# Editing a minibinder against a HIT domain-containing protein

The target, a HIT domain-containing protein from Chloroflexota: MGRLGLRLARSRGGRFFMATAVRHLHRLLPVQRLYESDHVLAFAHPQPSYPIHILLVPKQAYASLLDIPPTAAFWPDLLHASQQLVAQLQLGAGYRLIVNGGRFQDVPVVHFHLVGEPEP

The starting design, a 90-residue minibinder: MIKTFTSAEAALEYLERLDQPVLLLVSPPGGGEEEFPFQVDLADPEQREAASELLLALEKKMGVTVQIDEDVDDEEAKEAVKEFFGRLFQ

Here is the predicted structure of the unmutated complex.
């Protein structure tokens, strides 16, 4: 079942379909939305693997880290979102910002994980 | 029970008759190997608009097949959708 999305998503048409669906996901997924700017959206991971687990996604469709131009306006937005969320969620004592690529990336839509544990 | 539509327009016309939670299964035309589930509460105008924008955007890009299941338990549908997208974003 879930394997179906991975196969089709690698075709050009499948990537556009998935990227389009994901862009509308934040309005239809029953998760907390945590940050939004012109170029980035951040929301709670629907099945968290960490006490704090946030997805940060570009509003523009990029397939992977390697497809984001170094000059993209997404980068300062990503940085600002990460800094704000680390402060707001008290993750300053320990956090990771993760992006998976190549064989570690299961879908052709780039997404970043901000993860950690808040201090007491 | 589950209604299938091969255009966004037909699906949206049918959705106008509903005001309850539904499960949308959205896929590309011509061999729906990808099905993306969305839980939509049609009594909520914001969710109705979001569903309309989704279906129209997909139609414009490449066409869309929409299955509508109007006999869903709302919380079970929400959990299934979260599980699907949670596995997708590993």
């Amino acid at each position: 079942m879930g394997r179906l999305g991975l196969r089709l998503a690698r075709s050009r048409g499948g990537r556009f379909f998935m990227a389009t669906a994901v862009r509308h996901l934040h309005r239809l997924l029953p998760v907390q939305r945590l940050y939004e700017s012109d170029h980035v959206l951040a929301f709670a991971h629907p099945q968290p693997s960490y006490p704090i687990h946030i997805l940060l996604v570009p509003k523009q469709a990029y397939a992977s880290l390697l497809d984001i131009p170094p000059t993209a306006a997404f980068w300062p937005d990503l940085l600002h979102a990460s800094q704000q969320l680390v402060a707001q969620l008290q993750l300053g004592a320990g956090y990771r910002l993760i992006v998976n690529g190549g064989r570690f990336q299961d879908v052709p839509v780039v997404h970043f994980h901000l993860v950690g544990e808040p201090e007491p | 029970m589950i209604k299938t539509f091969t255009s966004a327009e037909a699906a949206l016309e049918y959705l106008e008759r509903l005001d309850q939670p539904v499960l949308l299964l959205v896929s590309p035309p011509g061999g729906g190997e990808e099905e993306f589930p969305f839980q939509v509460d049609l009594a909520d105008p914001e969710q109705r608009e979001a569903a309309s924008e989704l279906l129209l955007a997909l139609e414009k890009k490449m066409g869309v097949t929409v299955q509508i299941d109007e006999d869903v338990d709302d919380e079970e549908a929400k959990e299934a959708v979260k599980e699907f997208f949670g596995r997708l974003f590993q």

The site lay along a largely hydrophobic helical stretch of the target, including Phe17, Met18, Leu25 and Leu28, with charged Arg27 at its edge. It continued into loops bearing Pro30, His45, Pro46 and Val107. The binder faced it with helices 2 and 3, a strand and several loops.

Every structure and every effect on binding here was computed, not measured.

## 1. P28I

With P28I, binding to the target held steady, per the model. The binder's loop residue Pro28 had rested against target Phe17, and isoleucine kept that contact while reaching Gly13. The extra nonpolar contact brought no clear benefit, so the starting design remained the running best.

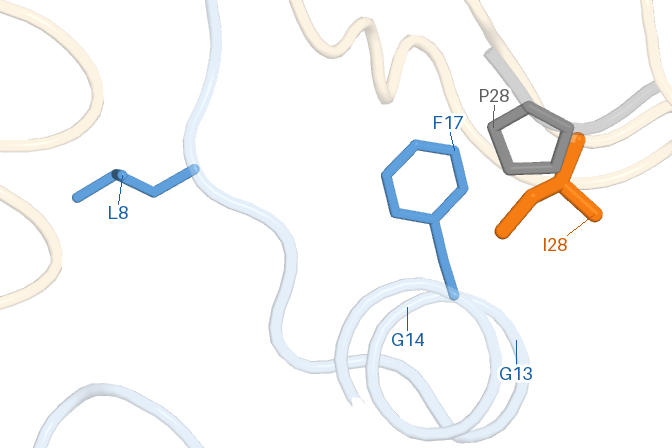
P28I near target Leu8, Gly13, Gly14 and Phe17, with the old side chain gray, the new one orange and target residues blue. Throughout, dashed lines are the polar contacts of just the one model drawn; the text goes by what most predictions agree on, which may be fewer bonds.

## 2. F89R

The binding call for F89R was far weaker than for the running best. Near the binder's C-terminus, Phe89 had nestled among target Val22, Leu25, Leu55 and His111, with a backbone hydrogen bond to His45. The mutant could not be placed reliably on the target, probably because this largely nonpolar pocket accommodates a charge poorly. Phe89 stayed.

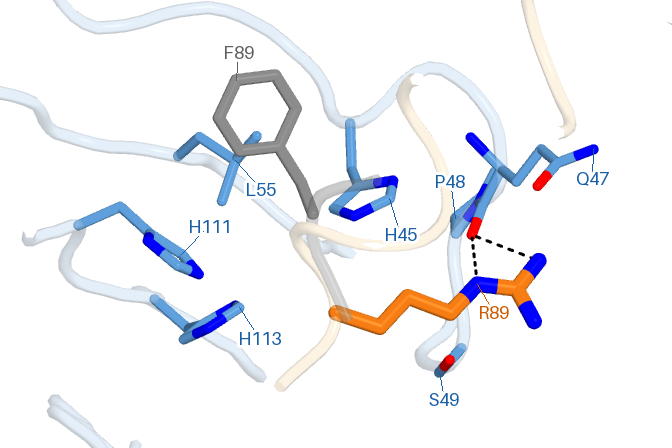
F89R with target His45, Gln47, Leu55, His111 and His113.

## 3. E83W

Predicted affinity following E83W turned out essentially unchanged. In binder helix 3, glutamate and tryptophan both leaned against target Gln47. The large ring found no additional partner, suggesting that there was little nonpolar surface here for it to cover. The edit was dropped.

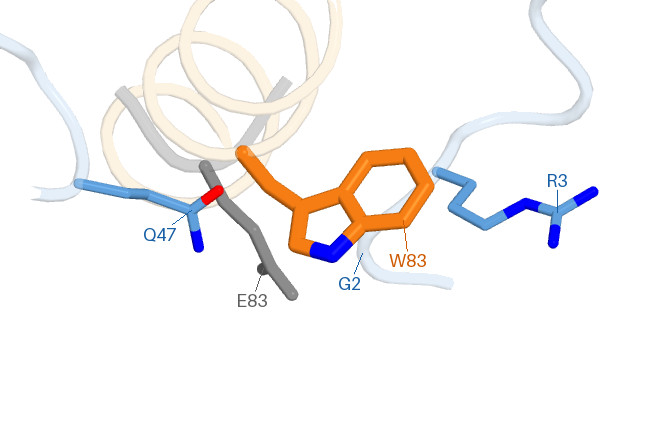
E83W with target Gly2, Arg3 and Gln47.

## 4. L58V + F85W

Swapping in L58V + F85W gave a stronger predicted binder. In binder helix 2, the shorter Val58 kept leucine's contact with target Phe17 but gave up Thr20. In helix 3, Trp85 retained phenylalanine's contacts with target Leu25 and Leu29 and added Met18.

The larger ring plausibly filled this hydrophobic surface better, although neither edit was tested alone. This mutant became the running best.

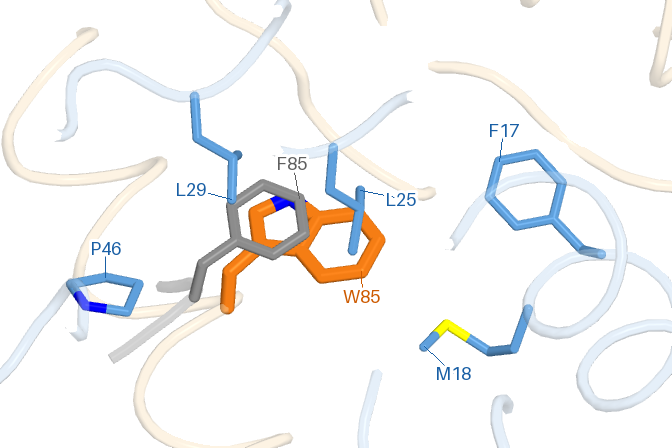
F85W with target Phe17, Met18, Leu25, Leu29 and Pro46.

## 5. P28I + Q90L

With P28I + Q90L, modelled binding dropped. Binder Ile28 touched target Gly13 and Phe17, where proline now touched only Gly13. At the binder's C-terminus, leucine, like glutamine, merely grazed target His45, Asn100, Asp106, His111 and His113.

Since P28I had been neutral earlier, the likelier cause was a greasy Leu90 in polar surroundings, though its contacts showed no clear loss. Neither edit was kept.

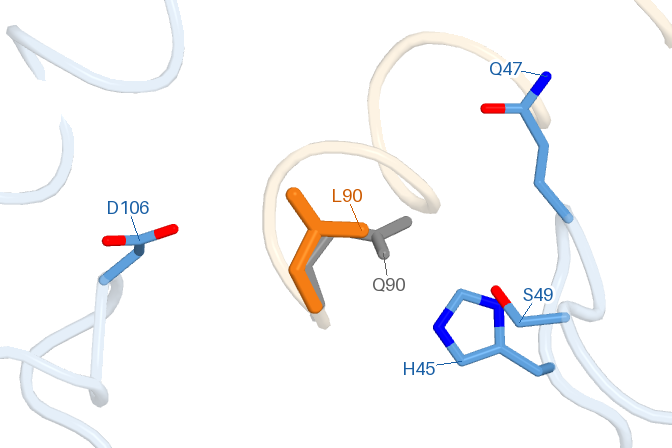
Q90L with target His45, Gln47, Ser49 and Asp106.

## 6. E46D

The call for E46D was about level with the running best. In binder helix 2, Glu46 had formed a salt bridge with target Arg33. Aspartate preserved it and added a salt bridge and a backbone hydrogen bond with Arg27. Either acid seemed to suit these arginines, and Glu46 stayed.

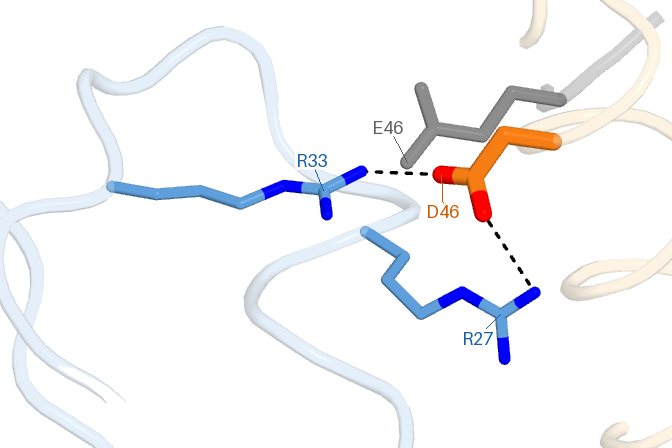
E46D with target Arg27 and Arg33.

## 7. Q47W

Predicted affinity following Q47W turned out higher. Gln47, in binder helix 2, had only brushed target Arg27 and Leu28, whereas tryptophan settled against Leu28. Binder Gln39, Glu46 and Glu53 also gained contacts with target Pro30, Arg27 and His24, respectively, while binder Glu34 lost hydrogen bonds.

Covering an available leucine with a broad ring probably explained the gain. The mutant became the running best, carrying L58V + F85W + Q47W.

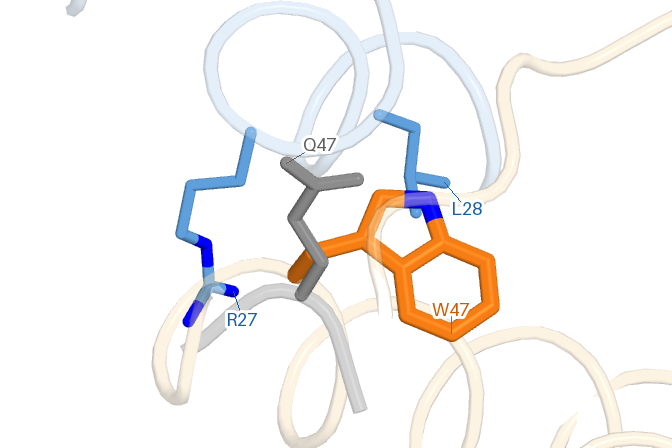
Q47W with target Arg27 and Leu28.

## 8. E46Y

Swapping in E46Y left a weaker predicted binder. Tyrosine still lay against target Arg27 but could not form glutamate's salt bridge with Arg33. Binder Trp47 also lost target Leu28, and binder Glu49 and Glu53 lost their salt bridges with Arg27. The bulky, uncharged ring appeared to unsettle this part of helix 2, and the edit was discarded.

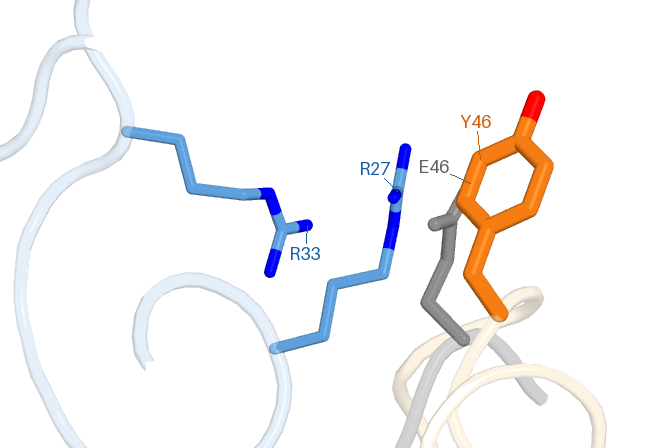
E46Y with target Arg27 and Arg33.

## 9. E33D + G86K

With E33D + G86K, binding fell sharply in the model. Binder loop residue Glu33 had skimmed target Leu8, and aspartate gained a salt bridge with Arg7. In helix 3, Gly86 had sat just off target His45, Pro46 and Gln47, and lysine made no firm contact there.

Binder Glu83, Phe89 and Gln90 lost their contacts with target Gln47, Val107 and Asn100, respectively. Losses clustered around position 86 suggested crowding by lysine. Neither edit was kept.

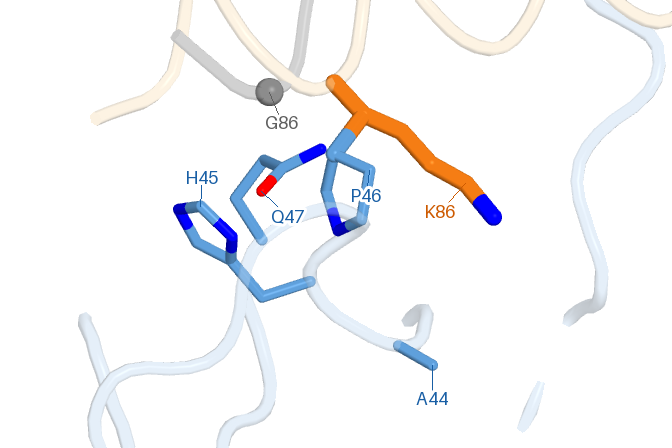
G86K with target Ala44, His45, Pro46 and Gln47.

## 10. L54R

The binding call for L54R was much weaker than for the running best. From binder helix 2, Leu54 had fitted among target Thr20, Ala21, His24 and Leu28. Arginine retained only His24, and contacts shifted elsewhere, with binder Phe38 leaving target Phe17. A long, charged side chain probably could not occupy leucine's snug place, so Leu54 stayed.

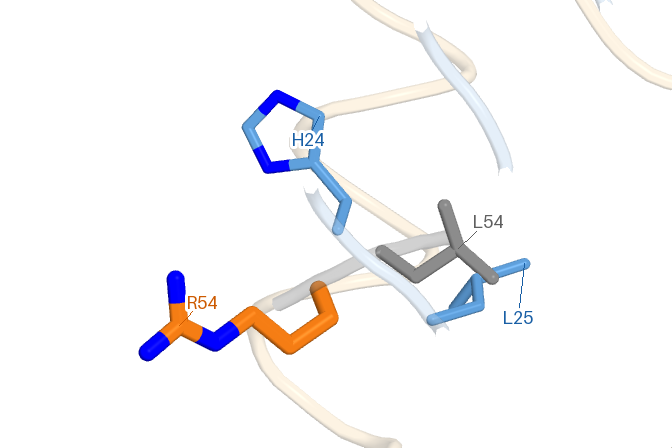
L54R with target His24 and Leu25, the old binder laid onto the new pose.

## 11. V26I + E33D

Predicted affinity following V26I + E33D turned out about the same. In binder strand 2, isoleucine met target Phe17 just as valine had, and Asp33, like glutamate, stayed at the fringe of target Leu8. Binder Glu46 and Gln90 lost their bonds to target Arg33 and Asn100 without evident cost.

The running best stood. Tolerance of E33D here pointed further toward G86K as the trouble in mutant 9.

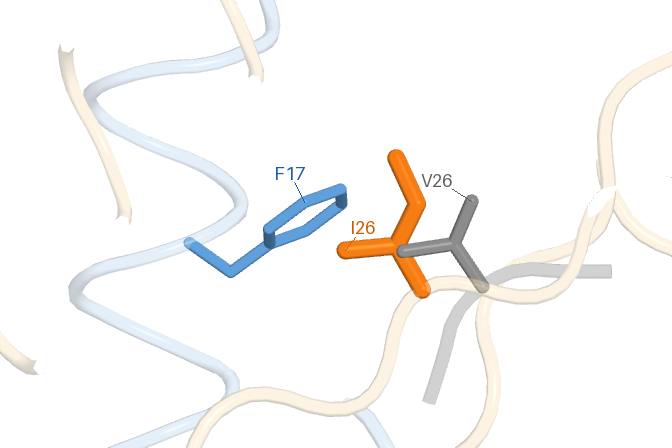
V26I with target Phe17.

## 12. E53Q

Swapping in E53Q left an equally good predicted binder. Glutamine, in binder helix 2, kept the contact with target His24 but gave up the salt bridge with Arg27, as did binder Glu49. These charge pairs seemed dispensable, perhaps because water competes well for groups at an interface's edge. The edit was not adopted.

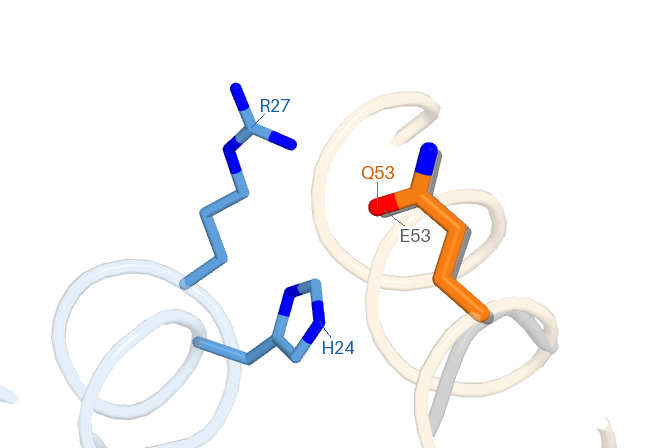
E53Q with target His24 and Arg27.

## 13. A51L

With A51L, modelled binding declined. Ala51, in binder helix 2, had scarcely reached target Leu28, and leucine made firm contact with it. However, binder Trp47 lost that same partner, and binder Gln39 lost target Pro30. The added bulk probably displaced a more useful contact, so Ala51 stayed.

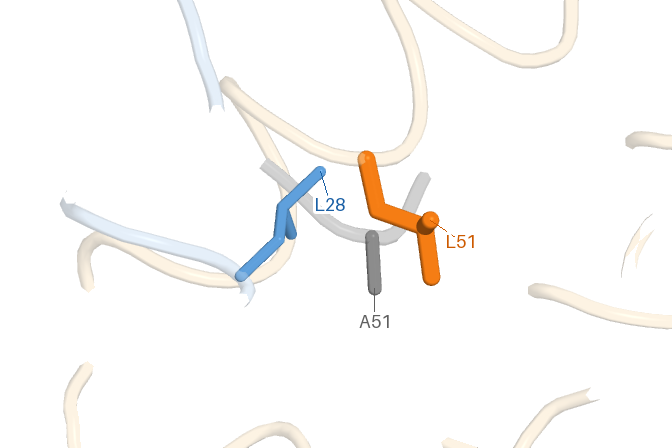
A51L with target Leu28.

## 14. G86A

The call for G86A was far below the running best. Alanine's methyl group pressed against target Pro46, which glycine had only approached. As with Lys86, binder Phe89 lost target Val107 and binder Gln90 lost its backbone hydrogen bond to Asn100. Binder Leu54 also left target Leu28.

Alanine normally favors helices, so the likely problem was room: even a methyl group may have pushed helix 3 away from the target loop. Gly86 was retained.

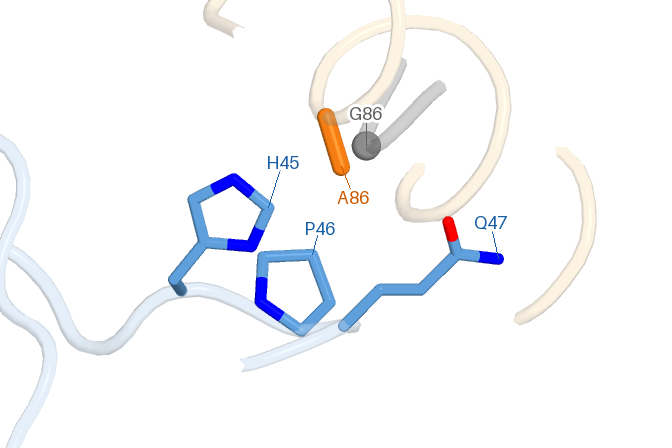
G86A with target His45, Pro46 and Gln47.

## 15. F38M + E46W

Predicted affinity following F38M + E46W turned out much lower. In binder strand 3, methionine kept phenylalanine's partners, target Phe17 and Leu28. Binder Trp46 lay against target Arg27 but lacked the salt bridge with Arg33.

As with Tyr46, binder Trp47 lost target Leu28 and binder Glu49 and Glu53 lost their salt bridges. The repeated pattern implicated a bulky ring at 46, though Met38 may have contributed. Both edits were discarded.

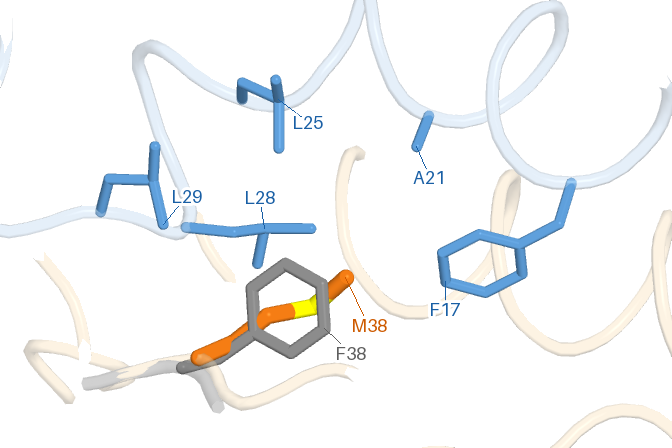
F38M with target Phe17, Ala21, Leu25, Leu28 and Leu29.

## 16. E53Q + V58M

Swapping in E53Q + V58M left predicted binding about as strong. Binder Gln53 stayed against target His24 and replaced the Arg27 salt bridge with a hydrogen bond. Binder Met58 kept target Phe17 and reached Thr20, as the original leucine had. Position 58 appeared to accept nonpolar side chains of several sizes, and the running best was unchanged.

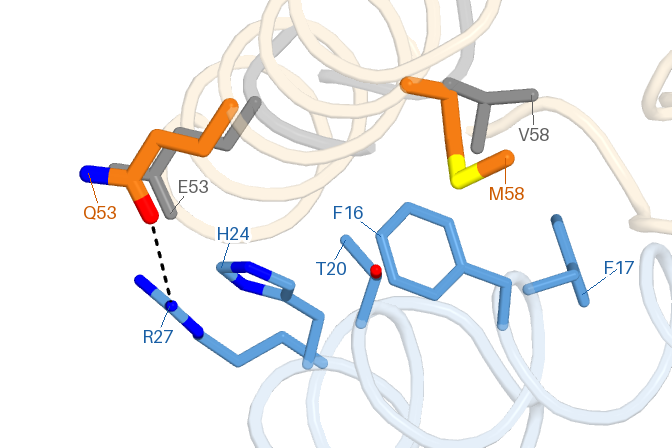
V58M and E53Q with target Phe16, Phe17, Thr20, His24 and Arg27.

## 17. Q39P + W85F

With Q39P + W85F, modelled binding dropped steeply, and the mutant had no dependable placement on the target. Binder loop residue Gln39 had touched target Pro30 and shared a backbone-to-backbone hydrogen bond with Leu28. Binder Trp85 had covered target Met18, Leu25 and Leu29.

Phe85 had been compatible with the starting complex, so suspicion fell mainly on proline, which restricts the backbone and has no amide hydrogen to donate. The edits were not separated, and neither was kept.

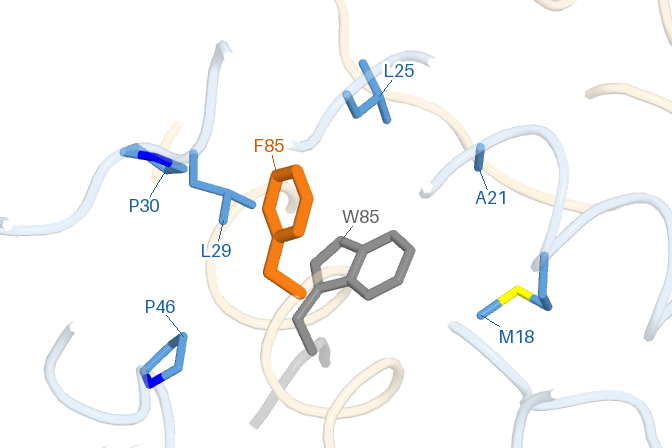
W85F with target Met18, Ala21, Leu25, Leu29, Pro30 and Pro46.

## 18. E34R + E83Q

The binding call for E34R + E83Q matched the running best. Binder loop residue Glu34 had hardly touched target Leu8, whereas arginine lay along Met1, Leu4 and Leu8 and hydrogen-bonded to the Met1 backbone. In helix 3, Gln83 loosened glutamate's contact with target Gln47. These peripheral changes either mattered little or offset each other, and neither was adopted.

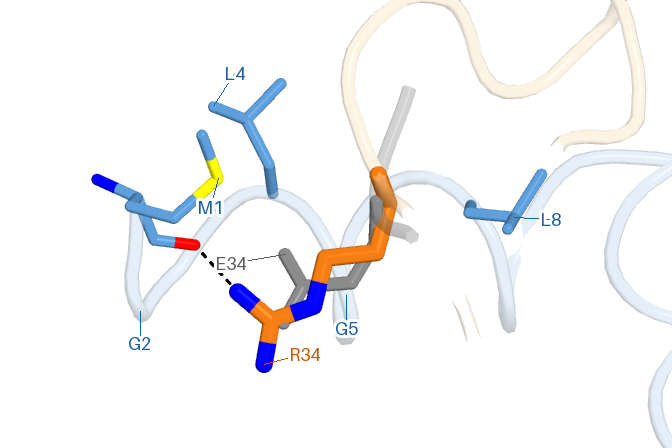
E34R with target Met1, Gly2, Leu4, Gly5 and Leu8.

## The resulting design

The overall best was mutant 7, carrying Q47W + L58V + F85W. It was predicted to bind far better than the starting design, with a confidently modelled interface.

Its sequence: MIKTFTSAEAALEYLERLDQPVLLLVSPPGGGEEEFPFQVDLADPEWREAASELLLAVEKKMGVTVQIDEDVDDEEAKEAVKEFWGRLFQ

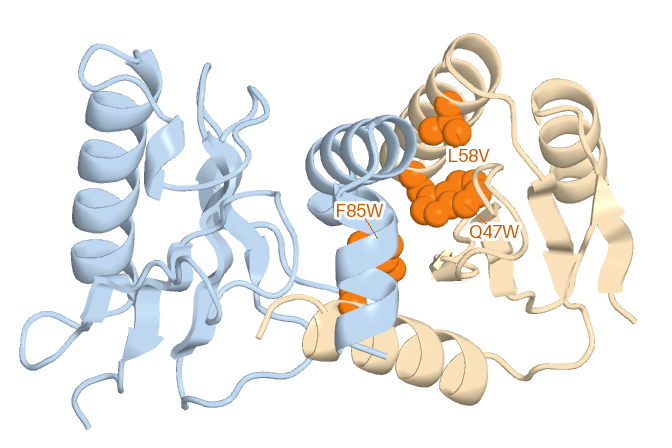
The whole final complex, with the target pale blue, the binder pale orange and side chains that differ from the start as orange spheres.

## What this target wants from a binder

The predictions favored broad nonpolar coverage. Binder Phe89 filled the pocket around target Val22, Leu25, Leu55 and His111, and binder Leu54 fitted against target Ala21, His24 and Leu28. Arginine at either position was heavily penalized. Binder Phe36, Phe38 and a nonpolar residue at 58 covered target Phe17.

Tryptophan was favored at binder position 47, against target Leu28, and every mutant seen to lose that contact fared worse. Trp85, over target Met18, Leu25 and Leu29, also belonged to the favored design, though its gain came together with L58V.

Elsewhere, the predictions favored restraint: glycine at binder position 86, alanine at 51, and an acid rather than an aromatic ring at 46, near target Arg27 and Arg33. With less certainty, they argued against proline at 39, where the backbone bonded to the target, and leucine at 90. The edits tried at binder positions 26, 28, 33, 34, 53 and 83 brought no gain. Added bulk was favored where it covered available hydrophobic surface and left neighboring contacts largely intact.